# Designing a nanobody against a PqqD family protein

The target is a bacterial PqqD family protein. The nanobody's site on it is a set of strands and an adjoining loop near the N-terminus.

Target sequence: MNRLHQLAINDEGFVFDPTTGESFTTNPTGLTILQGLRAQKSPSQIVEDLCADFEVQPEDAERDINDFIDVLRTHKLI

Starting nanobody: QVQLVESGGGLVQAGGSLRLSCAASGSTISDYNIGWYRQAPGKQRELVAAISKDGNTFYADSVKGRFTLSRDNAKNTVYLQMNSLKPEDTAVYYCNVYGSGPYWGQGTQVTVSS

Here is the predicted structure of the unmutated complex.
């Protein structure tokens, strides 16, 4: 079960998990990916958001999304 | 093992201020992430604010701009400064430290009258 809605996230990329007490930080692109996943956006919508707000190519955005999902899976957030 | 004691609650009129304290013993509080939670009657306990061991902070939208966390390592204490209090802030407030187990004490009652 996806736990992303339970995370406490500030505008600067600080992420706190009140269930475990663990925290991490992410950069602005990671914050965009995380909030897009919390809003249940499709991967293609998140790619569009990344390309619109940052100087990235779609294929780089797709790789960044997949890498971030792997990080979330490692933390058992998804 | 960390022991935590909440204090500083009370009755206050809307618009007023209170400072809650979370005093620790048995370990150094700066080694932990600290969360302040509140629970109003009939509602689930909710996270209000958190401060990481690295000094990063989180505030719930309902309190952002009105509540401020700070840490005093010399006193081994975390403070929650609550300004511009509203009746909806009425709740029992608890602090919690992760990494030594979830300890929920009696908390400290905050009552905001209109």
């Amino acid at each position: 079960m996806n736990r992303l809605h339970q995370l406490a996230i500030n505008d600067e990329g600080f992420v706190f998990d009140p269930t475990t007490g663990e925290s991490f930080t992410t950069n602005p692109t990671g914050l965009t990916i995380l909030q897009g996943l919390r809003a249940q956006k499709s991967p293609s919508q998140i790619v569009e958001d990344l390309c619109a707000d940052f100087e990235v190519q779609p294929e780089d955005a797709e790789r960044d999304i997949n890498d971030f999902i792997d990080v979330l899976r490692t933390h058992k957030l998804i | 093992q960390v022991q935590l004691v909440e204090s500083g609650g009370g009755l206050v009129q809307a618009g007023g201020s209170l400072r809650l304290s979370c005093a620790a013993s048995g370990s150094t509080i700066s080694d932990y992430n600290i969360g302040w939670y509140r629970q109003a009657p009939g509602k689930q306990r909710e996270l209000v604010a958190a401060i990481s061991k690295d000094g990063n902070t989180f505030y719930a939208d309902s309190v952002k701009g009105r509540f401020t966390l700070s840490r005093d390592n010399a006193k081994n204490t975390v403070y929650l400064q609550m300004n511009s209090l509203k009746p909806e802030d009425t709740a029992v407030y608890y602090c919690n430290v992760y990494g030594s187990g979830p300890y929920w004490g009696q908390g400290t009652q905050v009552t905001v009258s209109s």

All structures and binding effects here, however plausible, are computed predictions, not measurements. Residues are numbered sequentially along each chain, not by an antibody scheme. Each mutant is made from and compared with the current lead, initially the starting nanobody.

## CDR2 and the target strands

Problem: Is predicted binding better after F58W/S100D, or not?

Solution: Better, yes. Binder W58 keeps phenylalanine's packing against target A8, I9 and F14, reaches target N10, and hydrogen-bonds to the I9 backbone. The larger ring and its NH donor probably help, since binder position 100 makes no lasting contact before or after, but the mutations are not separated here. Both carry forward.

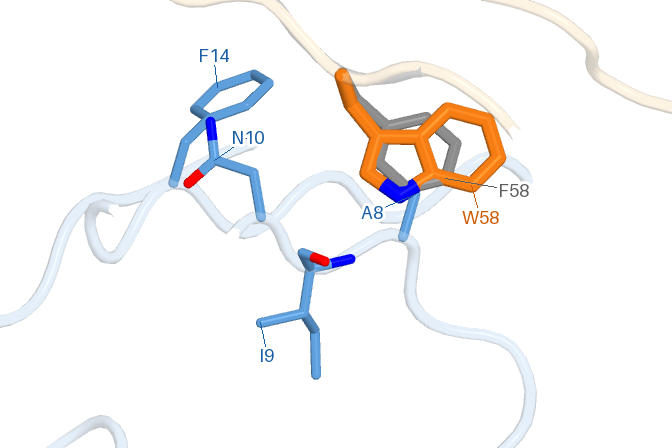
F58W, with the old side chain gray, the new one orange, and target A8, I9, N10 and F14 blue. Only one of the repeated predictions is pictured each time, with dashes for its possible hydrogen bonds; only those that persist from model to model count as bonds in the text.

Problem: Is modelled binding lower or higher after T57N?

Solution: Lower. Binder position 57 bonds to target N10 through its backbone either way. Elsewhere, hydrogen bonds from binder N33 to target S23 and from binder Y98 to the target P18 backbone disappear, suggesting an indirect effect.

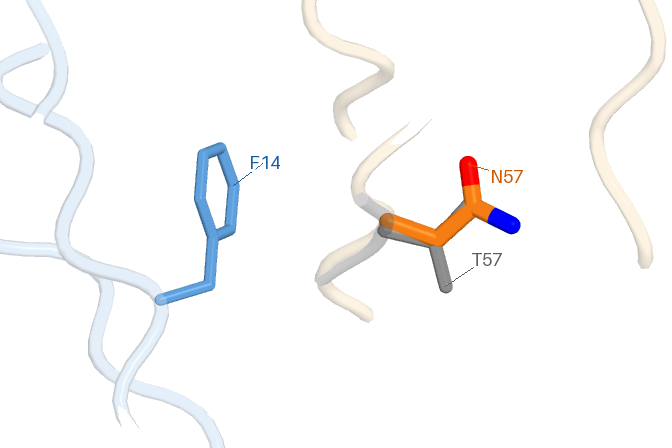
T57N beside target F14.

## Across the strands and loop

Problem: How would S52T/Y98W change the binder's engagement with the target?

Solution: It greatly weakens predicted engagement. In the current lead, binder S52 rests on target F14, and binder Y98 lies against target F16, P18, T20 and G21. The mutant cannot be placed reliably. Both replacements add bulk, so crowding is possible, but neither can be singled out.

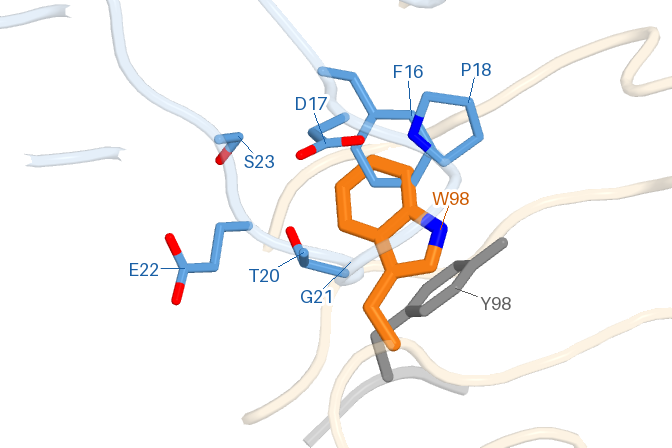
Y98W laid onto the earlier pose, with target F16, P18, T20, G21 and their neighbours.

Problem: Is binding expected to be better after T57F/Y98L?

Solution: No, the prediction is worse. Binder F57 keeps the backbone bond to target N10, but L98 touches only target F16, giving up tyrosine's loop contacts. A new backbone bond between binder G99 and target P18 apparently fails to compensate. Binder N33 also loses target S23, and binder L47 loses target F16.

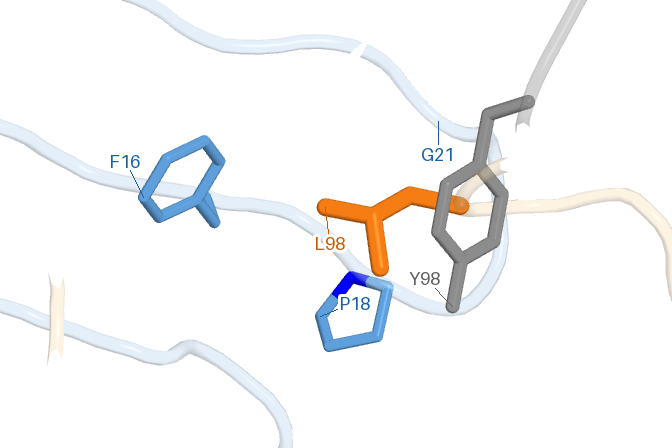
Y98L near target F16, P18 and G21, with the old binder laid onto the new pose.

Problem: Is computed binding lower or higher after T57N/W58M?

Solution: Much lower, and no dependable bound structure emerges. T57N is already unfavorable alone. Methionine may add to the damage because it lacks the broad ring and NH donor that binder W58 offers the target strands.

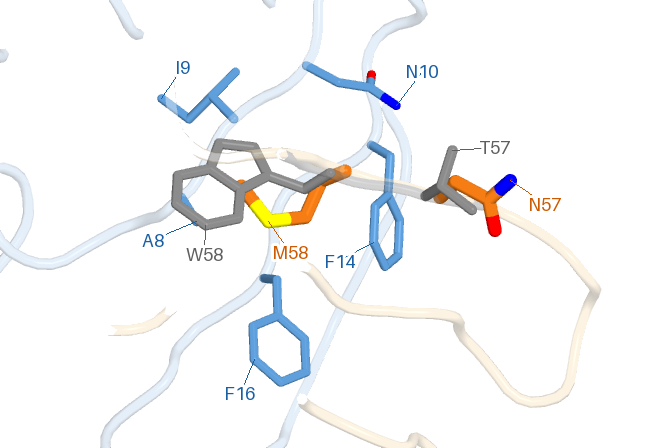
T57N/W58M with target A8, I9, N10, F14 and F16.

Problem: How would T57R/Y98P change engagement?

Solution: It weakens modelled engagement. Binder R57 retains the backbone bond to target N10. Binder P98 still meets target F16 and P18 but loses T20, G21 and the hydrogen bond to P18, plausibly because proline is short and has no donor. Binder N33 also releases target S23.

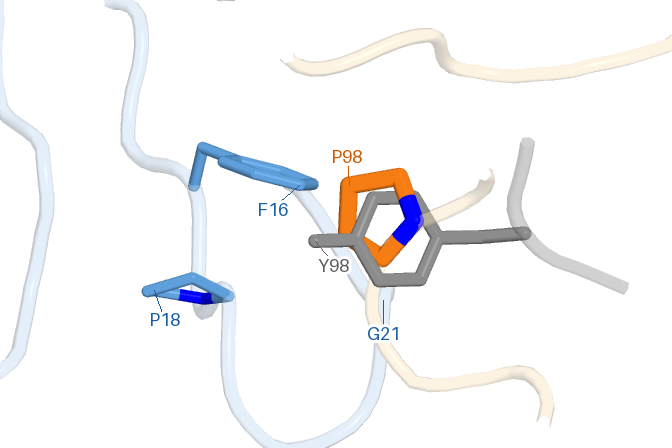
Y98P near target F16, P18 and G21, with the old binder laid onto the new pose.

Problem: Is predicted binding better after N56E/W58F, or not?

Solution: Not better; it is worse. Binder E56 sits against target F14 as asparagine does. Returning to F58 removes the packing against target N10 and the bond to the target I9 backbone. That supports a role for tryptophan, although the added charge may also matter.

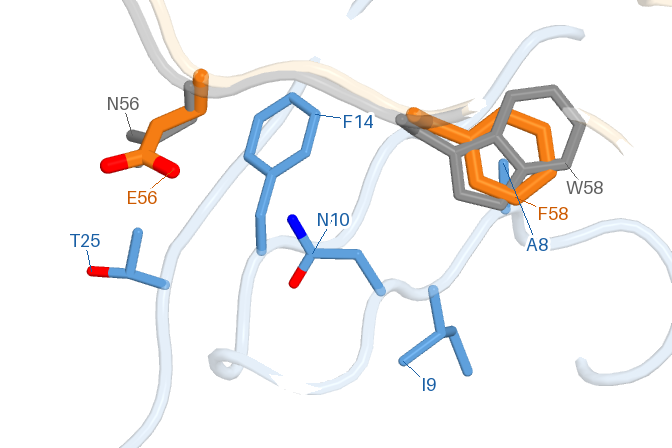
N56E/W58F with target A8, I9, N10, F14 and T25.

Problem: Is expected binding lower or higher after N33Y/N56M?

Solution: Far lower. In the current lead, binder N33 touches target F16 and hydrogen-bonds to target S23 and the G21 backbone, while binder N56 touches target F14. Tyrosine may be too large for that polar niche, but with paired mutations and no trustworthy placement, the cause stays open.

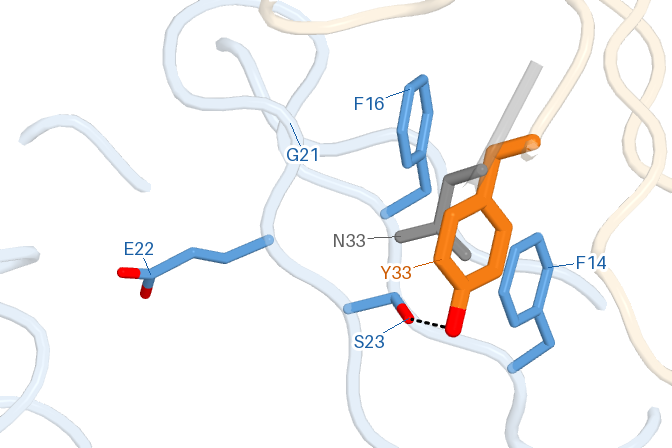
N33Y among target F14, F16, G21, E22 and S23.

## CDR3, CDR1 and the target loop

Problem: How would Y98T change engagement with the target?

Solution: It weakens predicted engagement, and the bound arrangement becomes uncertain. A short, branched threonine probably cannot reach across target F16, P18, T20 and G21 as binder Y98 does.

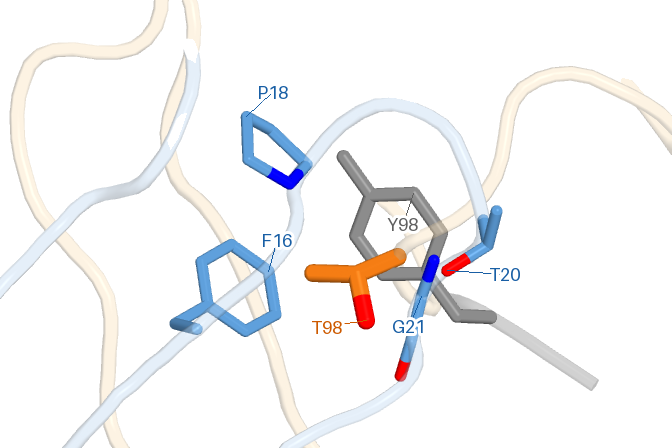
Y98T with target F16, P18, T20 and G21.

Problem: Is modelled binding better after Y98R, or not?

Solution: Far better. Binder R98 keeps only target T20 from tyrosine's contacts, but other residues gain. Binder Y37 now packs against target P18 and hydrogen-bonds to its backbone, and binder G99 forms a backbone bond with P18 too. The long, flexible arginine may let the target loop settle against the binder while still reaching T20. Y98R joins the current lead.

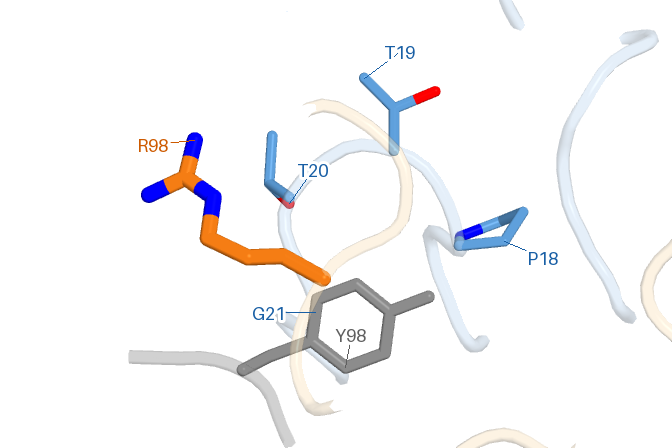
Y98R near target P18, T19, T20 and G21, with the old binder laid onto the new pose.

Problem: Is predicted binding lower or higher after N33I?

Solution: Much lower. Binder I33 touches target F16 and S23, but its hydrocarbon side chain cannot make asparagine's hydrogen bonds to target G21 and S23. Binder Y37 also loses target P18, and binder R98 shifts from target T20 to T19 and G21. Packing alone seems insufficient here.

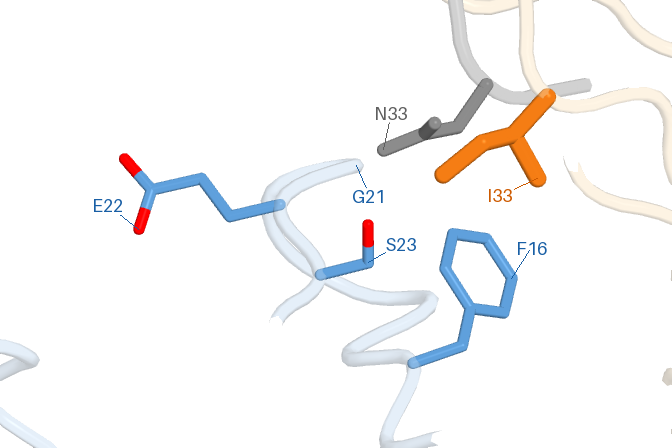
N33I with target F16, G21, E22 and S23.

## The aromatic patch and its borders

Problem: How would S52M/T57F change engagement?

Solution: It sharply weakens computed engagement. Binder position 52 switches from target F14 to F16, and binder W58 loses F14 as well, while binder F57 keeps the backbone bond to target N10. The longer methionine may disturb packing around F14, though its effect is not isolated.

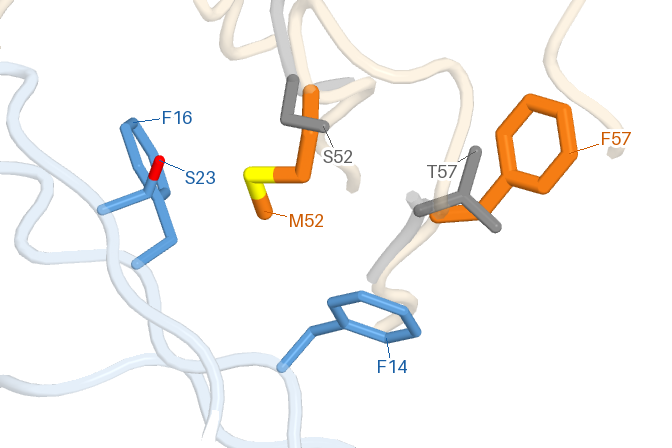
S52M/T57F with target F14, F16 and S23.

Problem: Is predicted binding better after D100T, or not?

Solution: Not better; essentially unchanged. In the current lead, binder D100 now touches target T19 and shares a backbone bond with it. Threonine also touches T19 and bonds to its backbone, which may explain the tolerance, despite lost bonds from binder Y37 to target P18 and binder G99 to target T19. D100 stays.

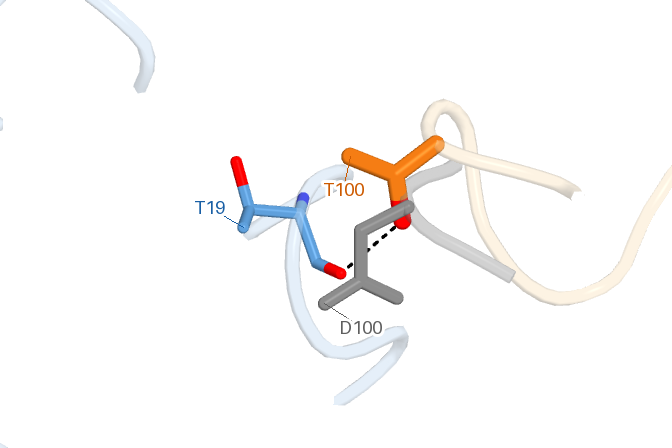
D100T beside target T19.

Problem: Is modelled binding lower or higher after R98L?

Solution: Far lower. Binder L98 contacts target F16 instead of T20, binder Y37 loses target P18, and binder N33 loses its bond to target S23. As in the earlier leucine mutant, hydrophobic contact with F16 seems a poor substitute for reaching the loop.

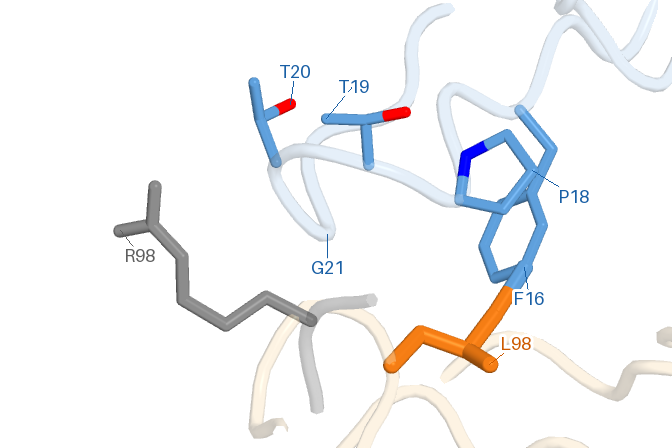
R98L with target F16, P18, T19, T20 and G21.

Problem: How would G99D change engagement with the target?

Solution: It strengthens predicted engagement. Binder D99 keeps glycine's backbone bond to target P18 but loses the one to T19, and binder Y37 loses its bond to target P18. These contacts do not explain the gain. G99D joins the current lead.

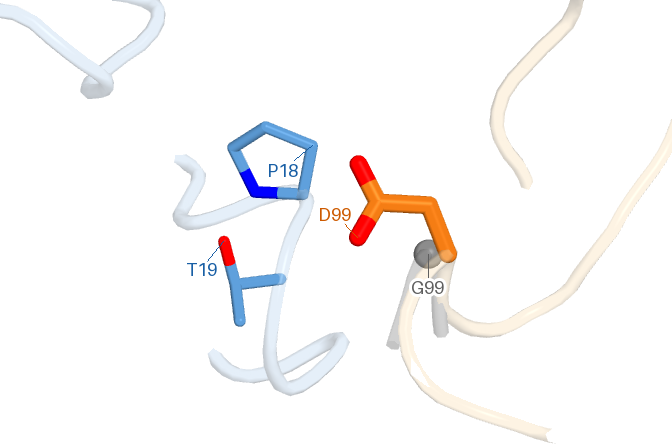
G99D beside target P18 and T19.

Problem: Is binding expected to be better after R98P/D99A?

Solution: No, the prediction is far worse. Binder P98 touches target G21 in place of T20. Binder A99 loses the backbone bond to target P18 and merely grazes T20 and G21, while binder D100 lets go of target T19. Together, the mutations may reshape CDR3 so that its backbone no longer pairs with the loop.

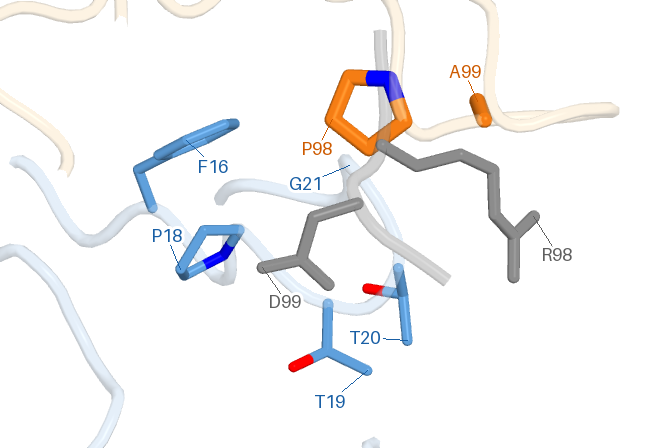
R98P/D99A with target F16, P18, T19, T20 and G21.

Problem: Is computed binding lower or higher after N33D/W58F?

Solution: Much lower. Binder D33 keeps target F16 and bonds to the side chain and backbone of target S23, but loses the G21 backbone bond, as expected without an amide donor. Binder F58 again gives up target N10 and the bond to I9. Either mutation, or both, could be responsible.

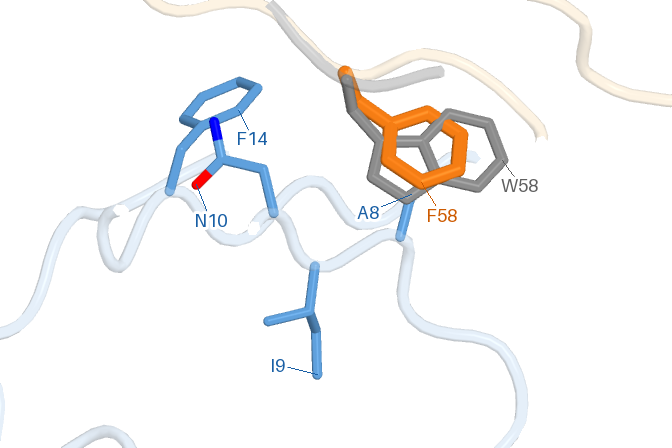
W58F with target A8, I9, N10 and F14.

## The whole interface

The best design carries F58W/Y98R/G99D/S100D. Its interface is modelled with confidence, and it is predicted to bind far better than the starting nanobody.

Final sequence: QVQLVESGGGLVQAGGSLRLSCAASGSTISDYNIGWYRQAPGKQRELVAAISKDGNTWYADSVKGRFTLSRDNAKNTVYLQMNSLKPEDTAVYYCNVRDDGPYWGQGTQVTVSS

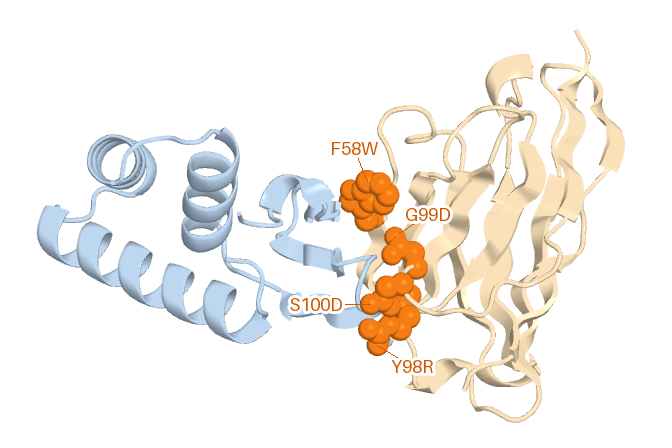
The final complex, with the target pale blue, the binder pale orange, and side chains that differ from the start as orange spheres.

Along the target strands, the predictions favor tryptophan at binder position 58, where a broad ring covers target A8, I9, N10 and F14 and donates a hydrogen bond. At binder position 33 they favor asparagine, a compact amide that bridges target G21 and S23. Binder L47 and A50, never varied, cover target F16, while binder S52 and N56 meet target F14.

At the target loop, the predictions favor a long arginine at binder position 98 reaching target T20, aspartate at 99, and a CDR3 backbone paired with target P18 and T19. Binder position 100 accepts aspartate or threonine.

They disfavor isoleucine at binder position 33, asparagine at 57, and leucine or threonine at 98. Paired mutations also caution, less directly, against enlarging binder S52, replacing W58, putting tyrosine or aspartate at 33, or putting proline or tryptophan at 98.